The target is a DUF2000 family protein from Alphaproteobacteria.

Target sequence: MFETKIAIIVRDDLATWQKLNVTAFLMSGVTGANPDLIGKPYEDCDGNTYLPMSVQPVIVLSGAANVLPNIRNRARGRGVDTVAYIEEMFATGHDDANRAVFAEHGPDEANTVGIALRADKKIVDKITKGAKMHG

Starting nanobody, numbered sequentially along the chain: EVKLVESGGGLVQPGGSLRLSCAASGSISIFVEIGWYRQTPGKQRDLVADIYKNGVINYGDSVKGRFTISRDNTKNTVYLQMNSLKPEDTAVYYCYGDTYSLKEYWGQGTQVTVSS

Folding the sequences together gives this model.
Amino acid sequence: MFETKIAIIVRDDLATWQKLNVTAFLMSGVTGANPDLIGKPYEDCDGNTYLPMSVQPVIVLSGAANVLPNIRNRARGRGVDTVAYIEEMFATGHDDANRAVFAEHGPDEANTVGIALRADKKIVDKITKGAKMHG
Amino acid sequence: EVKLVESGGGLVQPGGSLRLSCAASGSISIFVEIGWYRQTPGKQRDLVADIYKNGVINYGDSVKGRFTISRDNTKNTVYLQMNSLKPEDTAVYYCYGDTYSLKEYWGQGTQVTVSS
Repeated sequence: MFETKIAIIVRDDLATWQKLNVTAFLMSGVTGANPDLIGKPYEDCDGNTYLPMSVQPVIVLSGAANVLPNIRNRARGRGVDTVAYIEEMFATGHDDANRAVFAEHGPDEANTVGIALRADKKIVDKITKGAKMHG
Repeated sequence: EVKLVESGGGLVQPGGSLRLSCAASGSISIFVEIGWYRQTPGKQRDLVADIYKNGVINYGDSVKGRFTISRDNTKNTVYLQMNSLKPEDTAVYYCYGDTYSLKEYWGQGTQVTVSS
């Protein structure tokens, strides 16, 4: 049983490639902030080693356009750090451009298309109200 | 134990205004989140507006720009100013609070009816 929960919420109206890309980027931020999530290397039956992954489940949810701003604000209200992806970042090609477009908006203005967090399970459940299991 | 009591509901014409109050029997500083939900018959309670102790405010999409939440810590009261009311705003409005220990409190509800 895990006392913490990792939730990734993507906007339900994104194209499939966008949901996959956003999820991958968001998880990189979660692991960067929480290096204890990364376990031991994997080994196949021939003794070849592979890079480790998260030791706990990652719950991927989807939400309508009005749901993600609520999640962002609930996380802010409870002081929970998040990883956020905004729509303009699909049009950029590198890290400096991502930071520039992200800096153009406050939390009430940003078009958030993905958000991820790790916190106490009960707190994550309160923050993510209105999101659904990704179909 | 803290109790939340709503007041200010009633009948109002479309385009009108109404102000709801939620009085707490104790300090509202115990709440990390306090605000308003509403419910129409046969539906789940929907967020209207809430305010966090750190000042973050969250509005439901259908009321943003028309409703304003505020609080008065000295009176242990939270207010909801409802402007430009529409028939779809007709509902029972509940005061809601969540504490740092994750204990939820609900008021009894007050009816708001927007009708010609």

All structures and shifts in binding described here are computer predictions, not measurements.

The first mutant combines Val32Ile in CDR1 with Tyr52Phe in CDR2, and it ranks better than the starting design. Residue 32 still rests against the target's Arg78, and ring 52 still covers Arg74, Gly77 and Arg78. An extra methylene and the loss of a hydroxyl may suit the hydrocarbon stems of these arginines, though neither change can be credited alone. This mutant becomes the incumbent.

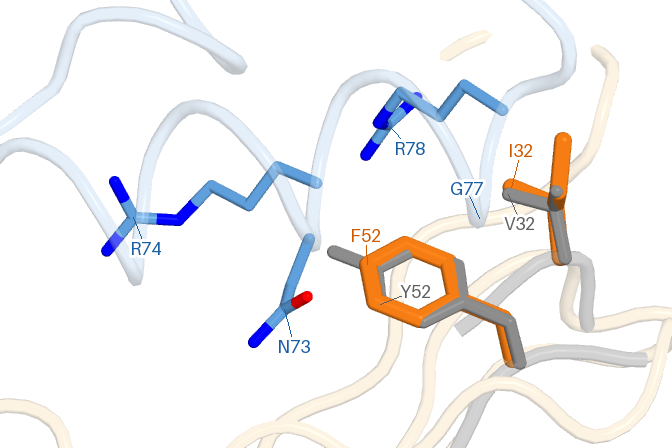
Tyr52Phe and Val32Ile near the target's Arg74, Gly77 and Arg78, with old side chains gray, new ones orange and target residues blue. Only one of the repeated predictions is pictured each time, with dashes for its possible hydrogen bonds; the text goes by what most predictions agree on, which may be fewer bonds.

Phe52Asp with Leu102Trp, in CDR3, gives a far poorer predicted binder. The model cannot place it with confidence. Aspartate might seem a natural partner for arginines, but it gives up the ring's broad surface, while tryptophan may crowd the spot where leucine meets the target's Lys122, Ile123 and Lys126.

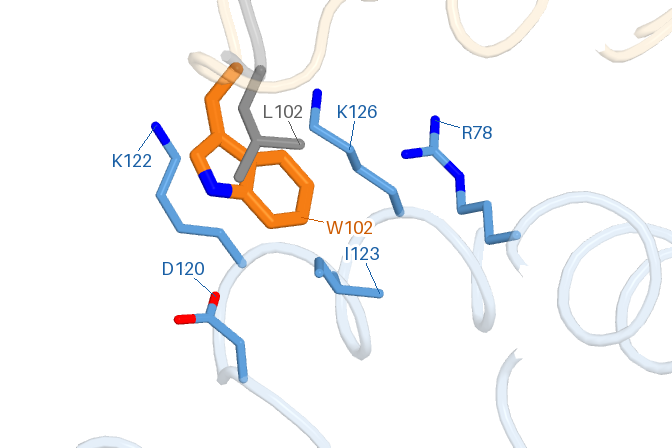
Leu102Trp, laid onto the incumbent's pose, beside the target's Lys122, Ile123 and Lys126.

With Glu33Arg and Asp98Trp, the modelled interface deteriorates sharply, and no reliable pose emerges. In the incumbent, both acids form salt bridges to the target's Arg78, and Asp98 also pairs with Lys126. Removing them and adding a positive charge probably sets the binder at odds with this basic surface.

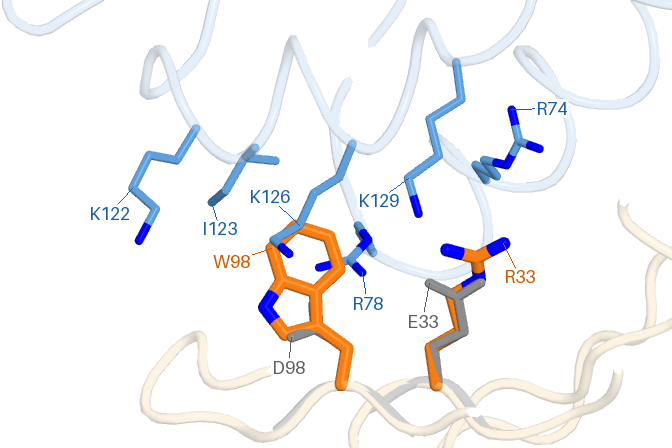
Glu33Arg and Asp98Trp, overlaid on the incumbent's pose, near the target's Arg78 and Lys126.

The mutant carrying Asn54Gln and Ile57Leu, both in CDR2, ranks worse. Asn54 hydrogen-bonds to the backbone of the target's Arg76 and lies against Gly77, whereas glutamine keeps no stable contact. The same amide, one carbon farther out, apparently misses its partner. Residue 57 only grazes the target's Asn73 in either form.

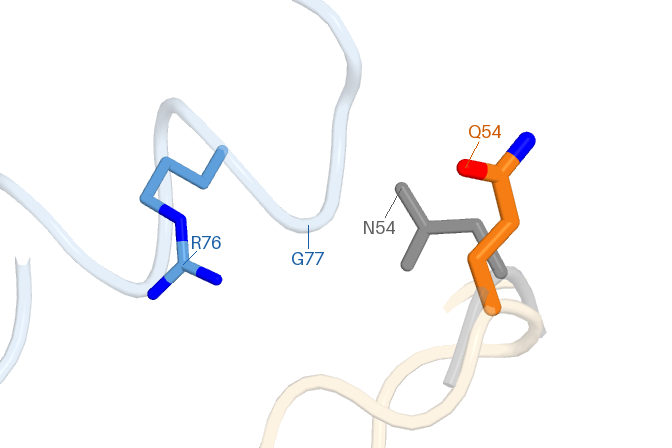
Asn54Gln beside the target's Arg76 and Gly77.

Asn54Thr together with Leu102Gln also ranks worse. Threonine loses the bond to the target's Arg76 and merely brushes Gly77. Gln102 gains a backbone hydrogen bond to the target's Lys122 and still lies against Lys122 and Ile123, but lets go of Lys126. The new bond does not appear to repay these losses.

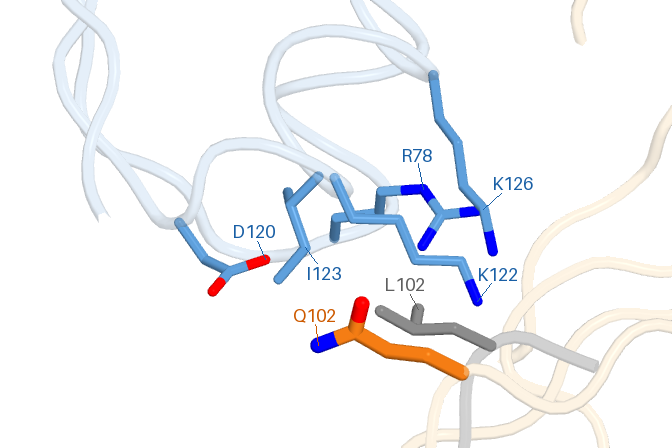
Leu102Gln near the target's Lys122, Ile123 and Lys126.

Pairing Phe52Asp with Tyr59Gln yields a much poorer predicted binder, with no dependable pose. Tyr59 has only a glancing contact with the target's Asn70, so suspicion falls on the loss of the ring at 52, as in the earlier aspartate mutant.

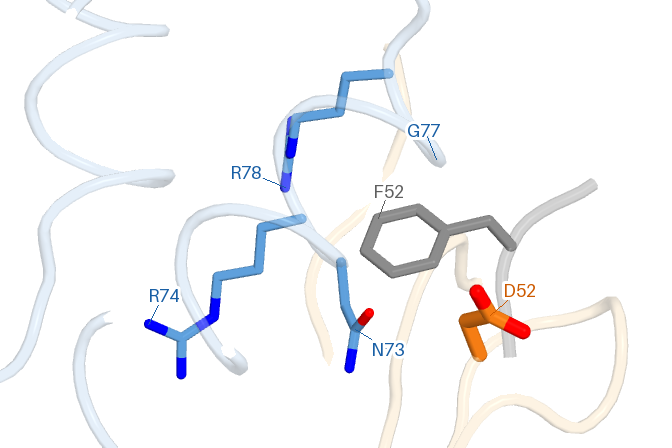
Phe52Asp by the target's Arg74, Gly77 and Arg78.

Under Phe52Tyr and Tyr96Arg, the modelled interface deteriorates. The restored tyrosine covers the same target residues as phenylalanine. In CDR3, Tyr96 only skims the target's Lys126 and Lys129, but arginine brings a like charge close to Lys126, and the binder's Glu104 loses its salt bridge to that lysine. Repulsion plausibly contributes.

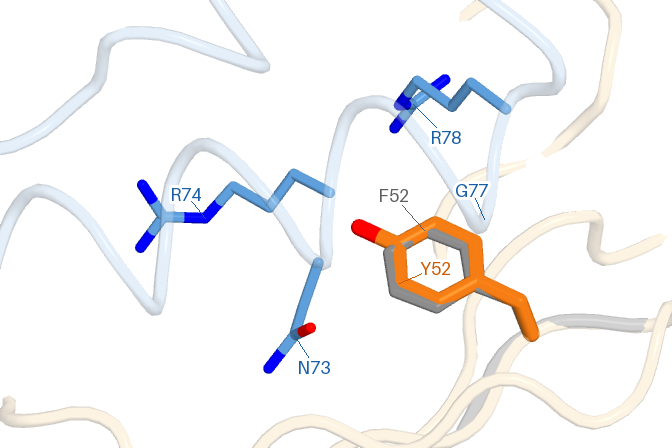
Phe52Tyr against the target's Arg74, Gly77 and Arg78.

A mutant with Phe52Glu and Asn54Leu ranks far worse, and its placement is uncertain. Glutamate lacks the flat face that covers the target's Arg74, Gly77 and Arg78, and leucine's side chain cannot hydrogen-bond to Arg76. An opposite charge again seems no substitute for fit.

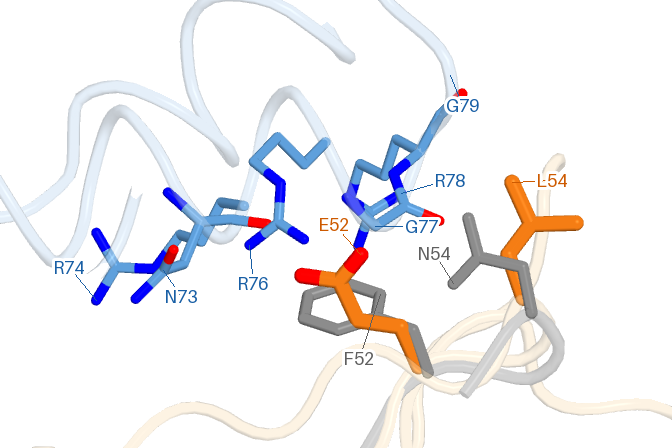
Phe52Glu and Asn54Leu, superposed on the incumbent's pose, along the target's Arg74, Arg76, Gly77 and Arg78.

Ile32Asp plus Tyr96Ala makes a poorer predicted binder. Isoleucine leans on the target's Arg78, but aspartate forms no lasting contact, let alone a salt bridge. Alanine gives up the light touch on the target's Lys126 and Lys129. Both changes remove packing surface, which may explain the decline.

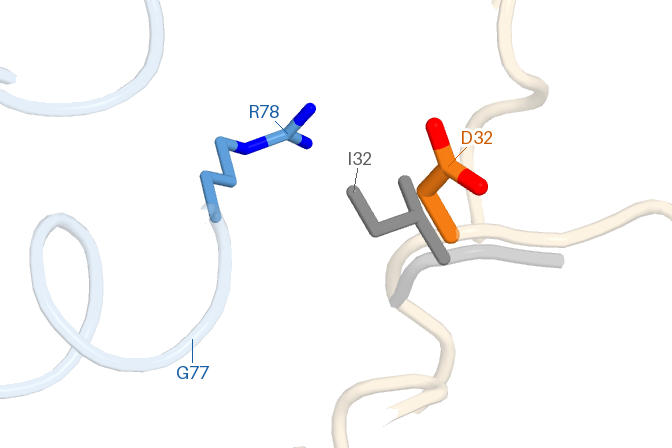
Ile32Asp near the target's Gly77 and Arg78.

When Asn54Leu accompanies Asp98Ser, the modelled interface deteriorates severely, leaving no trustworthy pose. Serine is polar but uncharged, so it cannot replace the salt bridges to the target's Arg78 and Lys126. The side chain that bonds to the target's Arg76 is gone too, and either loss could be decisive.

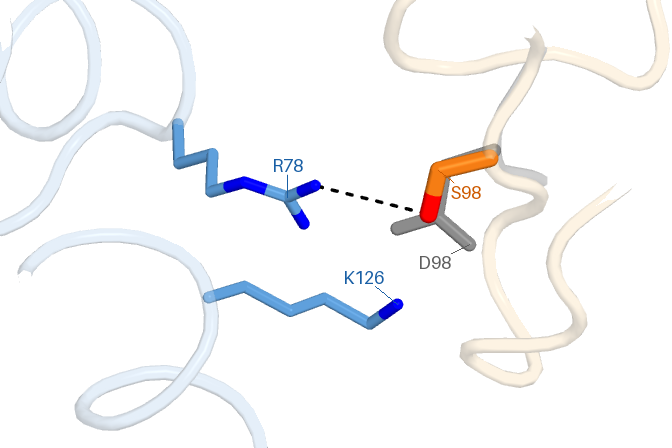
Asp98Ser beside the target's Arg78 and Lys126.

The combination of Asn54Tyr and Val56Asn ranks far worse, and the binder shifts on the target. Tyr54 lies against the target's Asn73 and Arg76 and hydrogen-bonds to the Gly77 backbone. Residue 56 trades its packing on Asn73, Arg76 and Gly77 for a hydrogen bond to Asn70. The binder's Glu33 switches from Arg78 to Arg74, Ile32 picks up Gly77, and Phe52 leaves Gly77 and Arg78 for Asn70. The new contacts seem a poor exchange for the hold on Arg78.

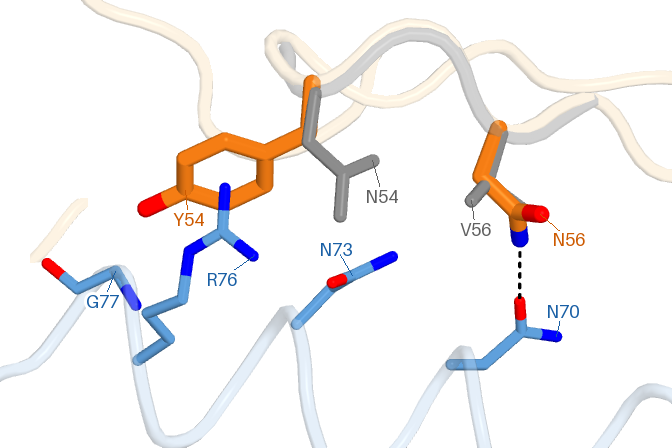
Asn54Tyr and Val56Asn near the target's Asn70, Asn73, Arg76 and Gly77, with the old binder laid onto the new pose.

Phe52Tyr, this time with Tyr96Trp, gives a poorer predicted binder. Ring 52 keeps its target neighbors, while tryptophan, despite its size, makes no consistent contact. The contacts explain little here, although both mutants that restore the hydroxyl at 52 fall behind, in keeping with a preference for phenylalanine.

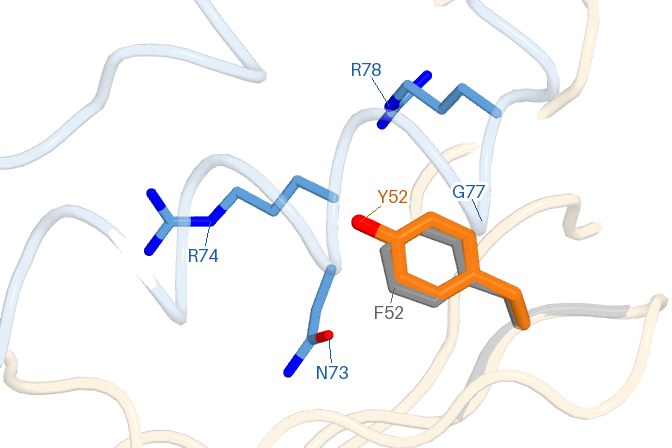
Phe52Tyr beside the target's Asn73, Arg74, Gly77 and Arg78.

With Ile57Leu and Asn58Ile, the modelled interface improves. Asn58 hydrogen-bonds to the target's Asn73 and to the backbone of Asn70. Isoleucine gives up both bonds but packs against Asn70, Asn73 and Arg74. Leu57 still only grazes Asn73, so the wider nonpolar contact at 58 is the likelier cause, perhaps because burying it costs less than stripping water from an amide. Both changes pass into the new incumbent.

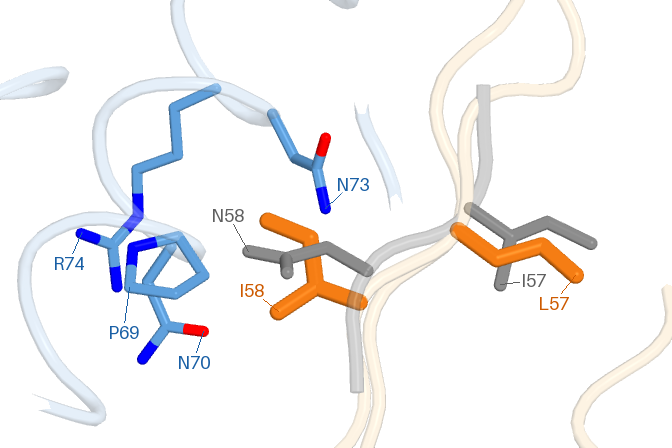
Asn58Ile and Ile57Leu by the target's Asn70, Asn73 and Arg74.

Tyr59Phe combined with Leu102Gly ranks worse. Residue 59 gains a backbone hydrogen bond to the target's Asn70. Glycine, however, retains only a trace of contact with Lys126, where leucine spans the target's Lys122, Ile123 and Lys126. Uncovering this patch probably outweighs the bond.

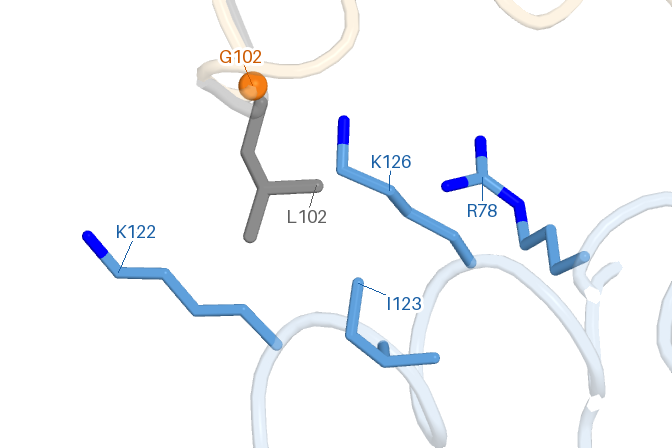
Leu102Gly facing the target's Lys122, Ile123 and Lys126.

The mutant bearing Ile32Pro and Phe52Leu is a far poorer predicted binder, and the model settles on no convincing pose. Both positions normally touch the target's Arg78. Proline may distort CDR1, and leucine, though hydrophobic, lacks the flat face of a ring.

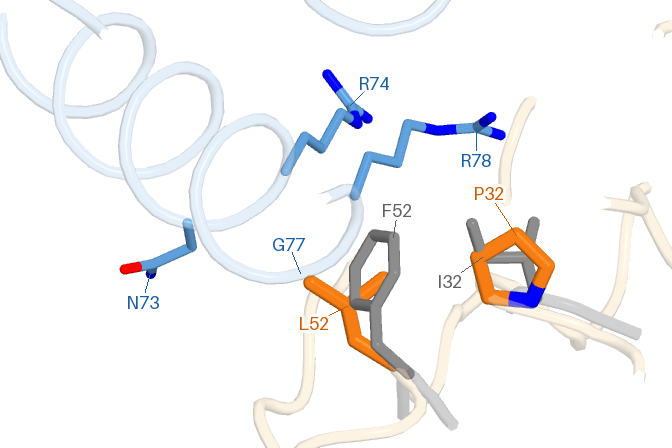
Phe52Leu and Ile32Pro near the target's Arg74, Gly77 and Arg78.

Phe52Trp with Asn54Arg ranks far worse, again without a credible pose. Tryptophan may be too large for the space over the target's Gly77, and arginine replaces a short hydrogen-bonding residue with a long cation next to the target's Arg76. Their effects cannot be separated.

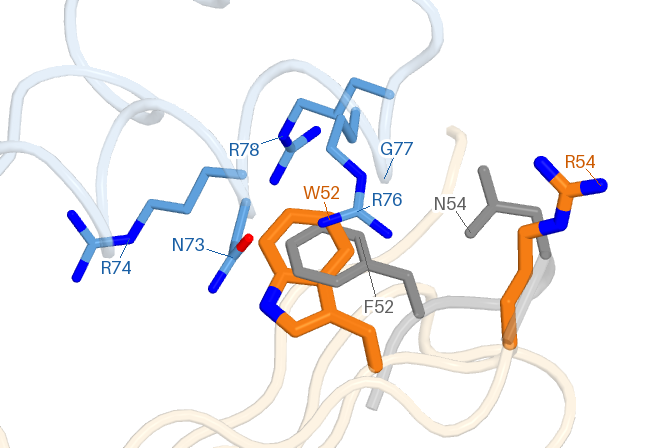
Phe52Trp and Asn54Arg by the target's Arg74, Arg76, Gly77 and Arg78.

After Leu102Ile and Glu104Lys, the modelled interface deteriorates. Isoleucine, branched nearer the backbone, reaches only the target's Ile123. The charge reversal at 104 removes a salt bridge to the target's Lys126, and the binder's Asp98 stops packing against that lysine. A new hydrogen bond from framework Asp61 to the target's Asn66 apparently cannot compensate.

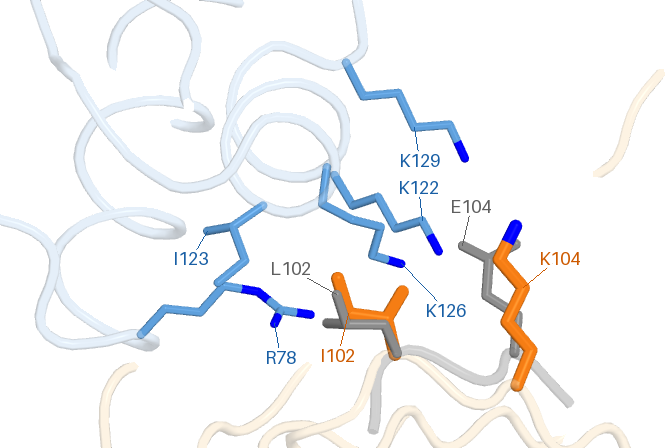
Leu102Ile and Glu104Lys near the target's Lys122, Ile123 and Lys126.

Tyr59Phe joined by Tyr100Arg, in CDR3, produces a better predicted binder. Phe59 again makes a backbone hydrogen bond to the target's Asn70, now with Leu102 intact, and the binder's Leu57 gains a backbone bond to Asn73. Residue 100 has no persistent target contact before or after. CDR2 may sit more snugly, but the contacts do not show whether arginine contributes. Both changes are kept.

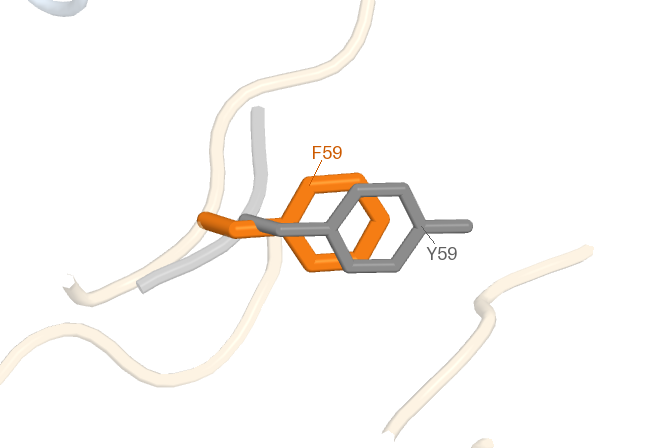
Tyr59Phe, with no target residue close enough to be drawn.

This incumbent is the best design overall. It carries Val32Ile, Tyr52Phe, Ile57Leu, Asn58Ile, Tyr59Phe and Tyr100Arg, has a confidently modelled interface, and ranks far better than the start.

Final sequence: EVKLVESGGGLVQPGGSLRLSCAASGSISIFIEIGWYRQTPGKQRDLVADIFKNGVLIFGDSVKGRFTISRDNTKNTVYLQMNSLKPEDTAVYYCYGDTRSLKEYWGQGTQVTVSS

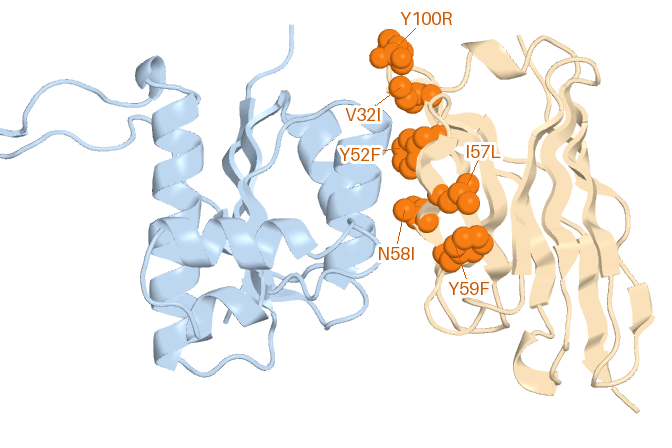
The whole final complex, with the target pale blue, the binder pale orange and side chains that differ from the start as orange spheres.

The predictions favor a binder that meets this basic, largely helical surface with both well-placed acids and close nonpolar packing. The binder's Glu33, Asp98 and Glu104 supply salt bridges to the target's Arg78 and Lys126. Phenylalanine at 52 covers the target's Arg74, Gly77 and Arg78, supported by the aliphatic Ile32, Val56 and Ile58, while leucine at 102 spans the target's Lys122, Ile123 and Lys126. Position 54 appears to need asparagine's short amide to reach the target's Arg76 backbone. The binder's Leu57 and Phe59 add backbone bonds, and Asp61 touches the target's Asn66.

Since every change is tested alongside another, these preferences remain inferences. The predictions argue against removing the acids, bringing positive charge close to the target's Lys126, putting acids at packing positions 32 and 52, and altering the size or shape of residues 54 and 102.